# Variants of a minibinder against the flagellar protein FliT

The starting design is a 75-residue minibinder whose two helices lie against the largely helical flagellar protein FliT.

Target sequence: MNDLLSSLNNWQALYALSNSMLNLAHSGEWDELIEQEVKYVTLVETIARHPVSPGNIVHQEQARQLLTKVLANEAELRTLLQQRMDELRELIDQTGRQKSVSTTYGKLSGNILYPHDFN

Starting design: MSEEEKEKLKEKVFNYLFAKEYAPLKAGLKYRELLAEYGKSPDWDPAALIRGIEAVKKQADEFLEEVERRYREAQ

The predicted pose of the binder on its target:
Amino acid sequence: MNDLLSSLNNWQALYALSNSMLNLAHSGEWDELIEQEVKYVTLVETIARHPVSPGNIVHQEQARQLLTKVLANEAELRTLLQQRMDELRELIDQTGRQKSVSTTYGKLSGNILYPHDFN
Amino acid sequence: MSEEEKEKLKEKVFNYLFAKEYAPLKAGLKYRELLAEYGKSPDWDPAALIRGIEAVKKQADEFLEEVERRYREAQ
Repeated sequence: MNDLLSSLNNWQALYALSNSMLNLAHSGEWDELIEQEVKYVTLVETIARHPVSPGNIVHQEQARQLLTKVLANEAELRTLLQQRMDELRELIDQTGRQKSVSTTYGKLSGNILYPHDFN
Repeated sequence: MSEEEKEKLKEKVFNYLFAKEYAPLKAGLKYRELLAEYGKSPDWDPAALIRGIEAVKKQADEFLEEVERRYREAQ
């Protein structure tokens, strides 16, 4: 049984994960951060499927406060992640594949945000 | 190995790196956008968050299927 405390624990875990990922990004530990991205995504799905009860106003407010903390971390984390994604695009460009791959992903980009134009 | 075969190998290596590193980072950013929108919603409706998640996953699956199809056709 997932109780109301279990639902708040998921939000607390998301906040802890957000802090850990920010530290990993600052340290340049990208392989580990990528593993945590899978955990982050899974945890967001768990939260969405096991939400705090709408009738529990106190626990909903506590969850909102935890989300606020997560989002505060994510402003800096998002900058670091975008910076890493820019670095990956540069590595790809160094292999001479950017033009060919950009054309391939450009033709497919209508369904999701993937890199489509590095220039 | 022909120049065409070398180019196909480079493309396979590139797409592996995209799937291994770039795509997880991009998915993480999309989920962060979903959470930000969820935090702004007045009713905190989890169904809206679930719909956003499923849309992101469906589009990612469709994209990966198309990439795989193109690799099979290029062999």

Helix 1 supplies most of the interface. Its Y22 and L25 rest on target M85, while E21 forms a salt bridge with target R84 and R32 pairs with target E37 and E74. W44, in the connecting loop, sits against target W11 and L67, and helix 2 runs past target E45 and A48.

All structures here, and the effects of all edits, come from computational prediction rather than measurement. Each variant is compared with its parent, the best design up to that point. Residues belong to the binder unless assigned to the target, FliT.

1. I53M is computed to be strongly favorable and becomes the parent. Isoleucine at this helix 2 position touches target E45, whereas methionine reaches target V44 as well. The longer, unbranched side chain probably fits this nonpolar patch better, although contacts also change elsewhere.

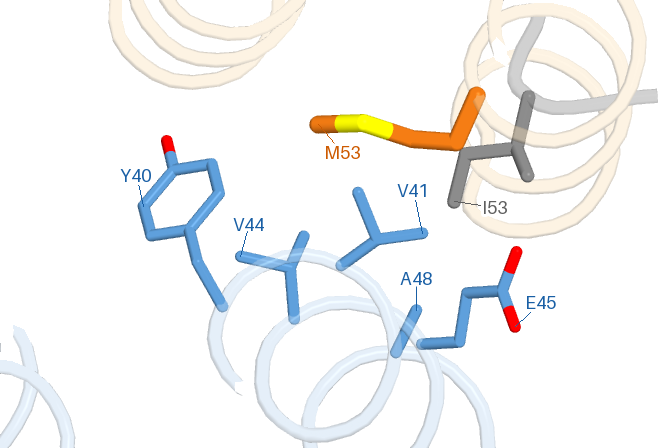
I53M beside target V44 and E45, with the old side chain in gray, the new one in orange and target residues in blue. In every panel, a dashed line is a polar contact in that particular model; the text goes by what most predictions agree on, which may be fewer bonds.

2. F14K is computed to be neutral, so the parent stays. On helix 1, phenylalanine lies against target L91, I92 and R97. Lysine retains target I92 and hydrogen-bonds to target T95, a polar contact that may compensate for the missing ring.

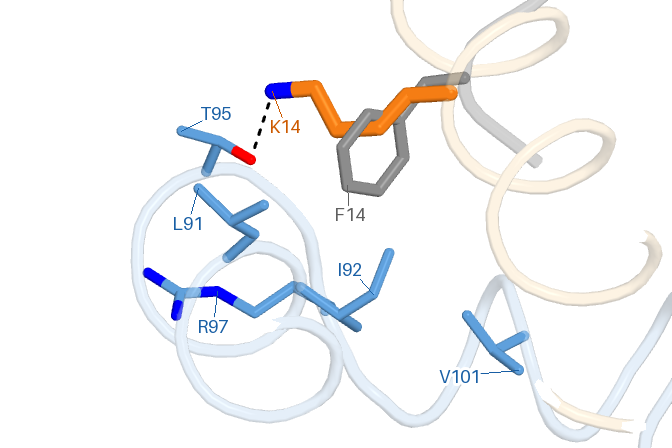
F14K among target L91, I92, T95 and R97.

3. K30I makes no appreciable computed difference and is dropped. The helix 1 lysine only grazes I112 in a target loop. Isoleucine settles against it, but the added hydrophobic contact brings no evident benefit.

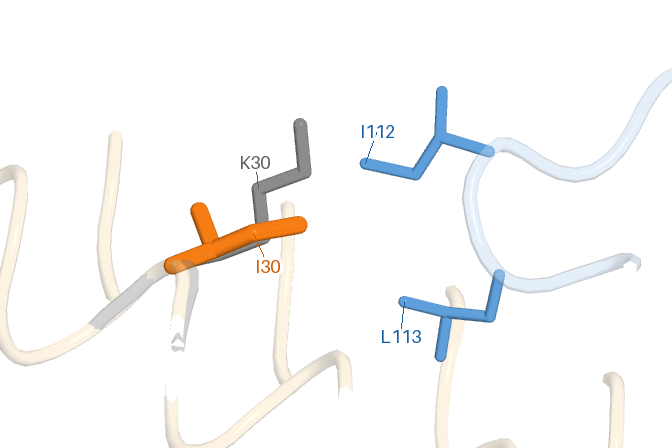
K30I near target I112 and L113.

4. F18D is computed to be strongly unfavorable and is discarded. The helix 1 phenylalanine nestles among target L88, I92, V101, P115 and F118. Aspartate trades all of that for a hydrogen bond to target Y105, and the binder shifts. A short, charged side chain is presumably a poor partner for so hydrophobic a surface.

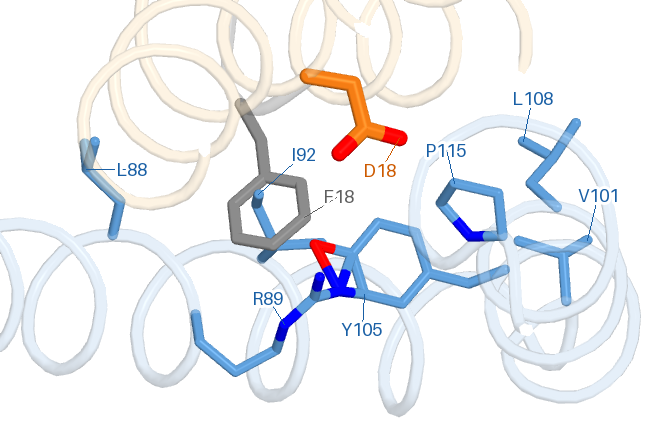
F18D with target L88, I92, V101, Y105 and P115.

5. For L25W, the computed effect is strongly unfavorable, and leucine stays. From helix 1 it contacts target W30, I34, R84 and M85. Tryptophan keeps these and adds target L33 and L81, but farther along, Y31 loses target Y40 and I50 loses target E45. The indole may be too bulky to let the rest of the binder seat properly.

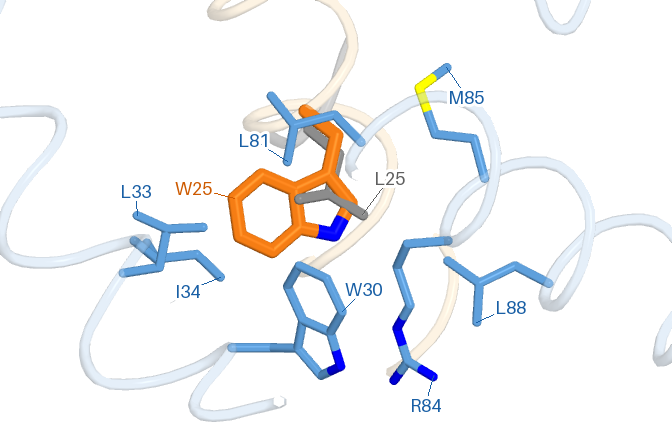
L25W among target W30, L33, I34, L81, R84 and M85.

6. P24K is computed to be favorable and is carried forward. Both side chains lie against target I34, so a new contact does not explain the gain. A plausible cause lies in the backbone: proline lacks the amide hydrogen needed for regular helical bonding, whereas lysine fits readily into helix 1.

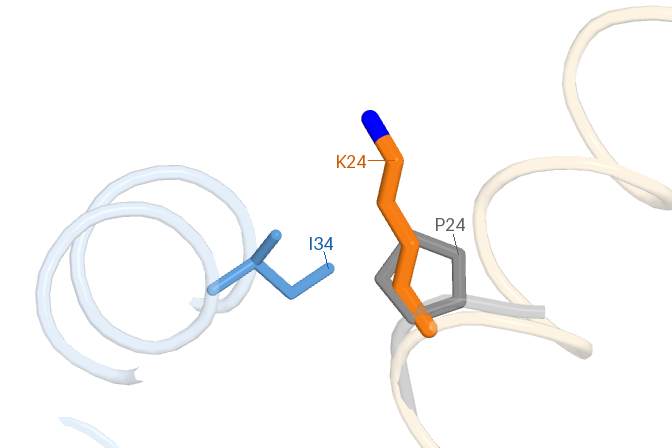
P24K next to target I34.

7. R32V comes out strongly unfavorable in the computation and is not kept. The helix 1 arginine forms salt bridges with target E37 and E74 while lying along target Y40, L77 and R78. Valine has neither that charge nor that reach, which likely explains the loss. The variant cannot be placed reliably on FliT, so its own contacts are unknown.

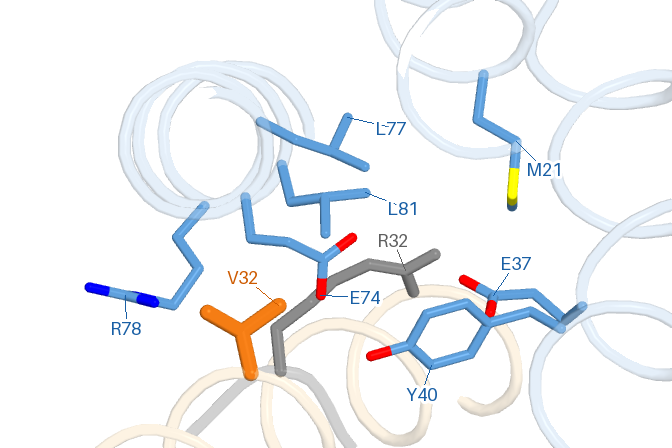
R32V laid onto the parent's pose, with target E37, Y40, E74, L77 and R78.

8. R32Q+L35I is computed to be strongly unfavorable, and the parent stands. Glutamine hydrogen-bonds to target E37 but forms neither salt bridge. One turn along helix 1, residue 35 exchanges target L71 for target Y40 and E74. Losing the positive charge would account for both this result and R32V, though L35I may contribute.

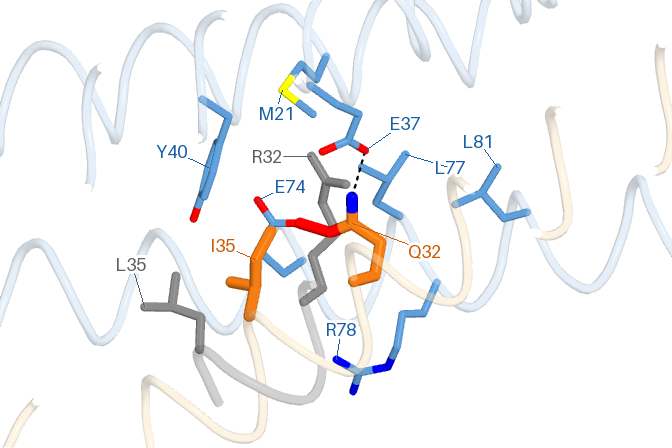
R32Q+L35I with target E37, Y40, E74, L77 and R78.

9. Together, F14K+I50L are computed to be favorable, and both enter the parent. Lysine rests on target T95, which phenylalanine only brushes in the preceding design. On helix 2, leucine meets the same target residues as isoleucine: E45, A48 and R49. The binder shifts, and N15 gains hydrogen bonds to target T95 and the backbone of target I92. Leucine's stronger helical preference may help, but F14K was neutral in a different parent and I50L is never tried alone, so the credit belongs to the pair.

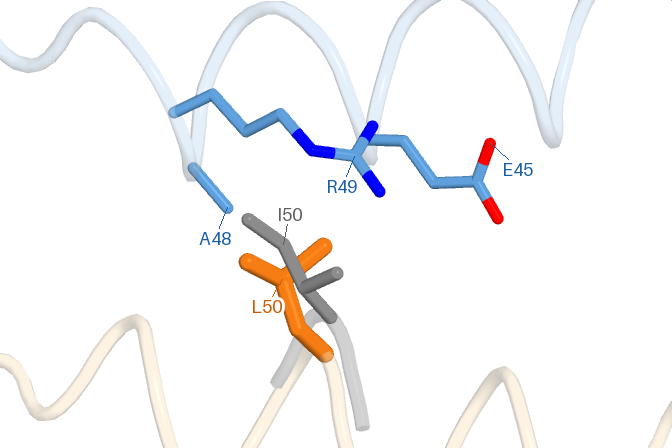
I50L beside target E45, A48 and R49.

10. G28A+E66M is computed to be neutral and is left behind. On helix 1, alanine's methyl group meets target E37, which glycine hardly reaches. Position 66, on helix 2, has no consistent partner on FliT as either glutamate or methionine.

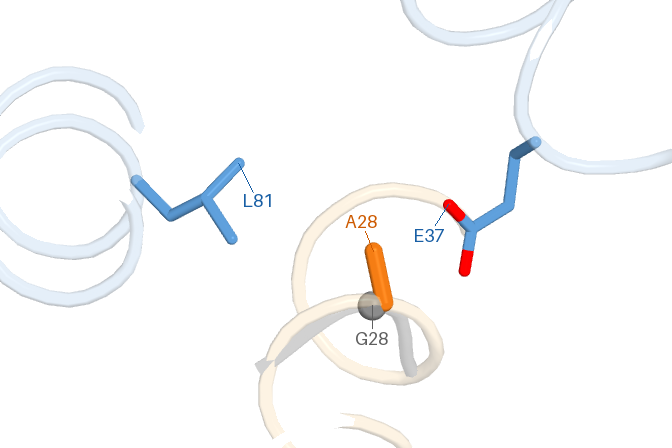
G28A near target E37 and L81.

11. With E11L, the prediction is essentially unchanged, as is the parent. The helix 1 glutamate skims target T95, while leucine makes fuller contact with target T95 and Q98. These polar neighbors may offer a hydrophobic side chain little reward.

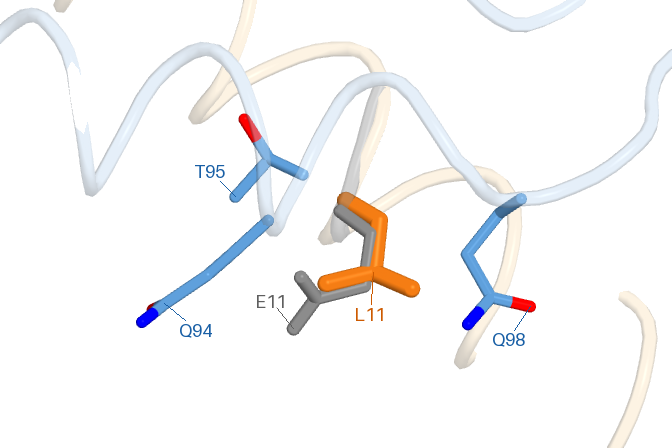
E11L with target Q94, T95 and Q98.

12. A23S+F63M has a neutral computed effect and is not adopted. Serine on helix 1 loses alanine's faint touch on target F118. Methionine on helix 2 gives up phenylalanine's contacts with target L113, D117 and F118, suggesting that this packing against FliT's tail contributes little.

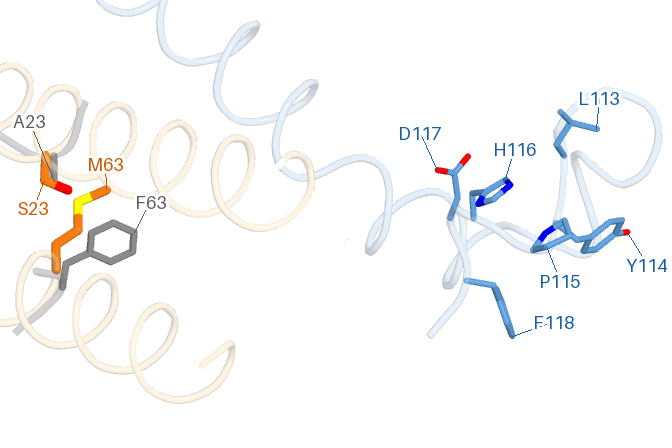
A23S+F63M alongside target residues L113 through F118.

13. A36L is computed to be neutral, so alanine remains. It scarcely reaches target L71 and R78 from helix 1, whereas leucine lies against target L71 and A75. Losses elsewhere, including the hydrogen bond from Y22 to target R89, may offset that packing.

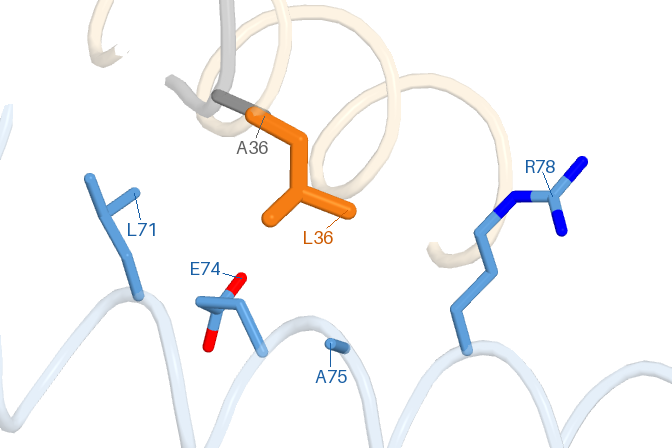
A36L near target L71, A75 and R78.

14. F63Y leaves the prediction about level and is not retained. The ring keeps target F118 but exchanges target L113 and D117 for target P115 and H116. Tyrosine also hydrogen-bonds to the backbone of that histidine, with no apparent advantage.

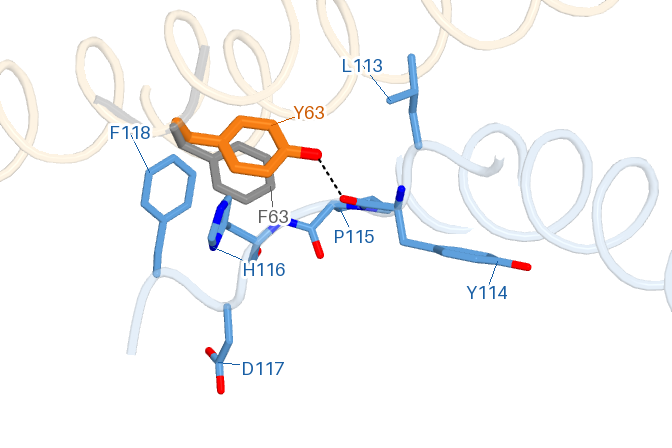
F63Y with target L113, P115, H116, D117 and F118.

15. K8E+K26R, both on helix 1, is computed to be neutral and is set aside. Glutamate loses the lysine's marginal contacts around target K99, while arginine holds target M85 but releases target F118. N15 gains hydrogen bonds to target N111 and the backbone of target I112 as Y22 loses its bond to target R89, so the changes may balance.

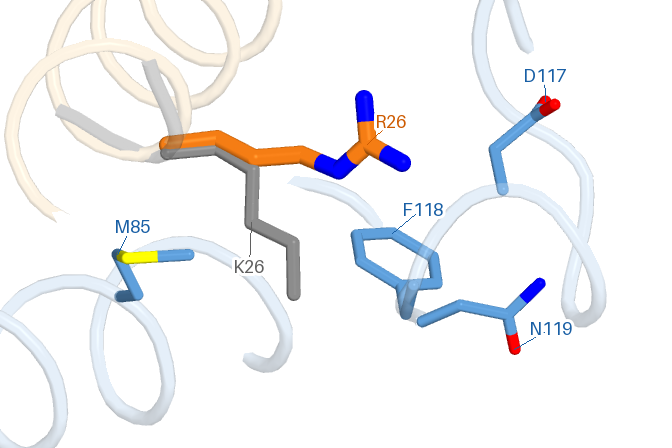
K26R near target M85 and F118.

16. The computed effect of N15E is neutral, and asparagine stays. Glutamate still touches target T95 from helix 1, but lacks the hydrogen bonds to that residue and to the backbone of target I92. Those bonds, which appeared in variant 9, therefore seem dispensable.

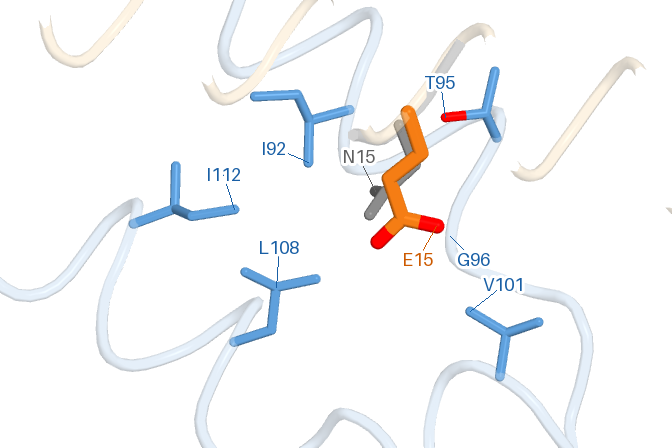
N15E beside target I92 and T95.

17. R32V, now made in the current parent, is again computed to be strongly unfavorable and is rejected. The binder shifts, and valine touches only target E74. Both salt bridges vanish, along with the packing on target Y40, L77 and R78, supporting the idea that this site needs a long, positively charged side chain.

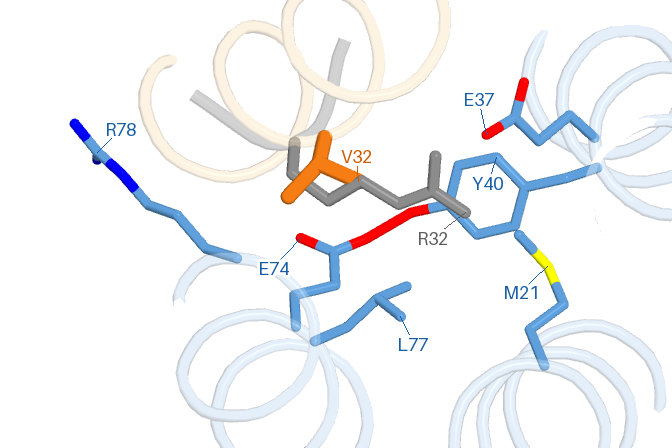
R32V among target E37, Y40, E74, L77 and R78.

18. F63I is computed to be neutral and goes no further. Isoleucine keeps target F118 but loses target L113 and D117. As the methionine variant also suggests, an aromatic ring seems unnecessary here.

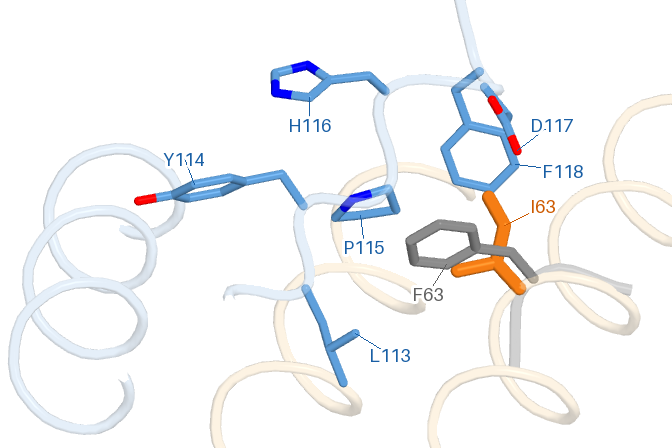
F63I near target L113, D117 and F118.

19. E11R brings no clear computed change, leaving the parent in place. Arginine lies more fully against target T95 than glutamate does. With acidic, hydrophobic and basic residues faring alike, position 11 appears permissive.

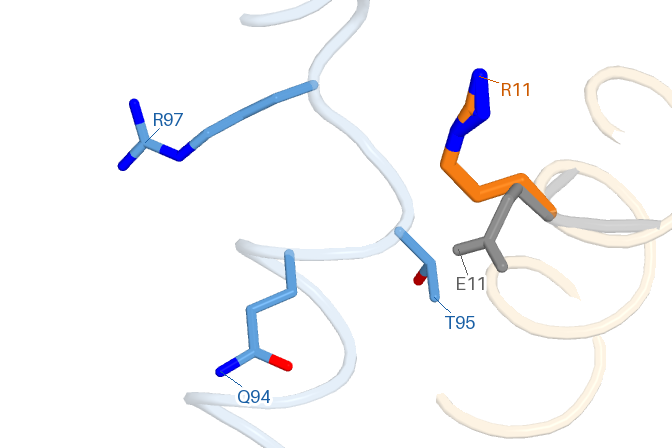
E11R with target Q94, T95 and R97.

The best design overall is variant 9, which carries F14K+P24K+I50L+M53 in place of the starting residues, the methionine coming from I53M. It is computed to be far more favorable than the start, and its interface is predicted with confidence.

Final design: MSEEEKEKLKEKVKNYLFAKEYAKLKAGLKYRELLAEYGKSPDWDPAALLRGMEAVKKQADEFLEEVERRYREAQ

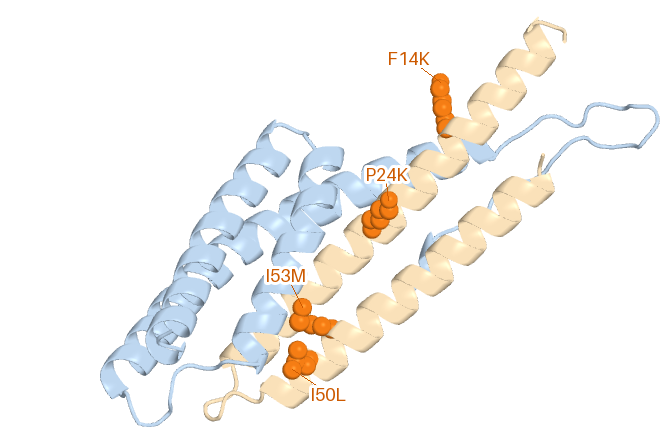
The final complex, with FliT in pale blue, the binder in pale orange and the side chains changed by F14K+P24K+I50L+I53M as orange spheres.

Against FliT, the predictions favor a binder anchored through helix 1. They call for arginine at 32 to bridge target E37 and E74, a large hydrophobic residue such as phenylalanine at 18 against target L88 and I92, and a leucine-sized side chain at 25 between target I34 and M85. On helix 2, they prefer methionine to isoleucine at 53, reaching target V44 and E45. They also favor lysine over proline at 24, and lysine at 14 together with leucine at 50.

The changes predicted to weaken binding, and so best avoided, are shorter, uncharged residues at 32, aspartate at 18 and tryptophan at 25. Positions 11, 15, 30, 36 and 63 tolerate the substitutions tried, but new contacts there bring no predicted gain.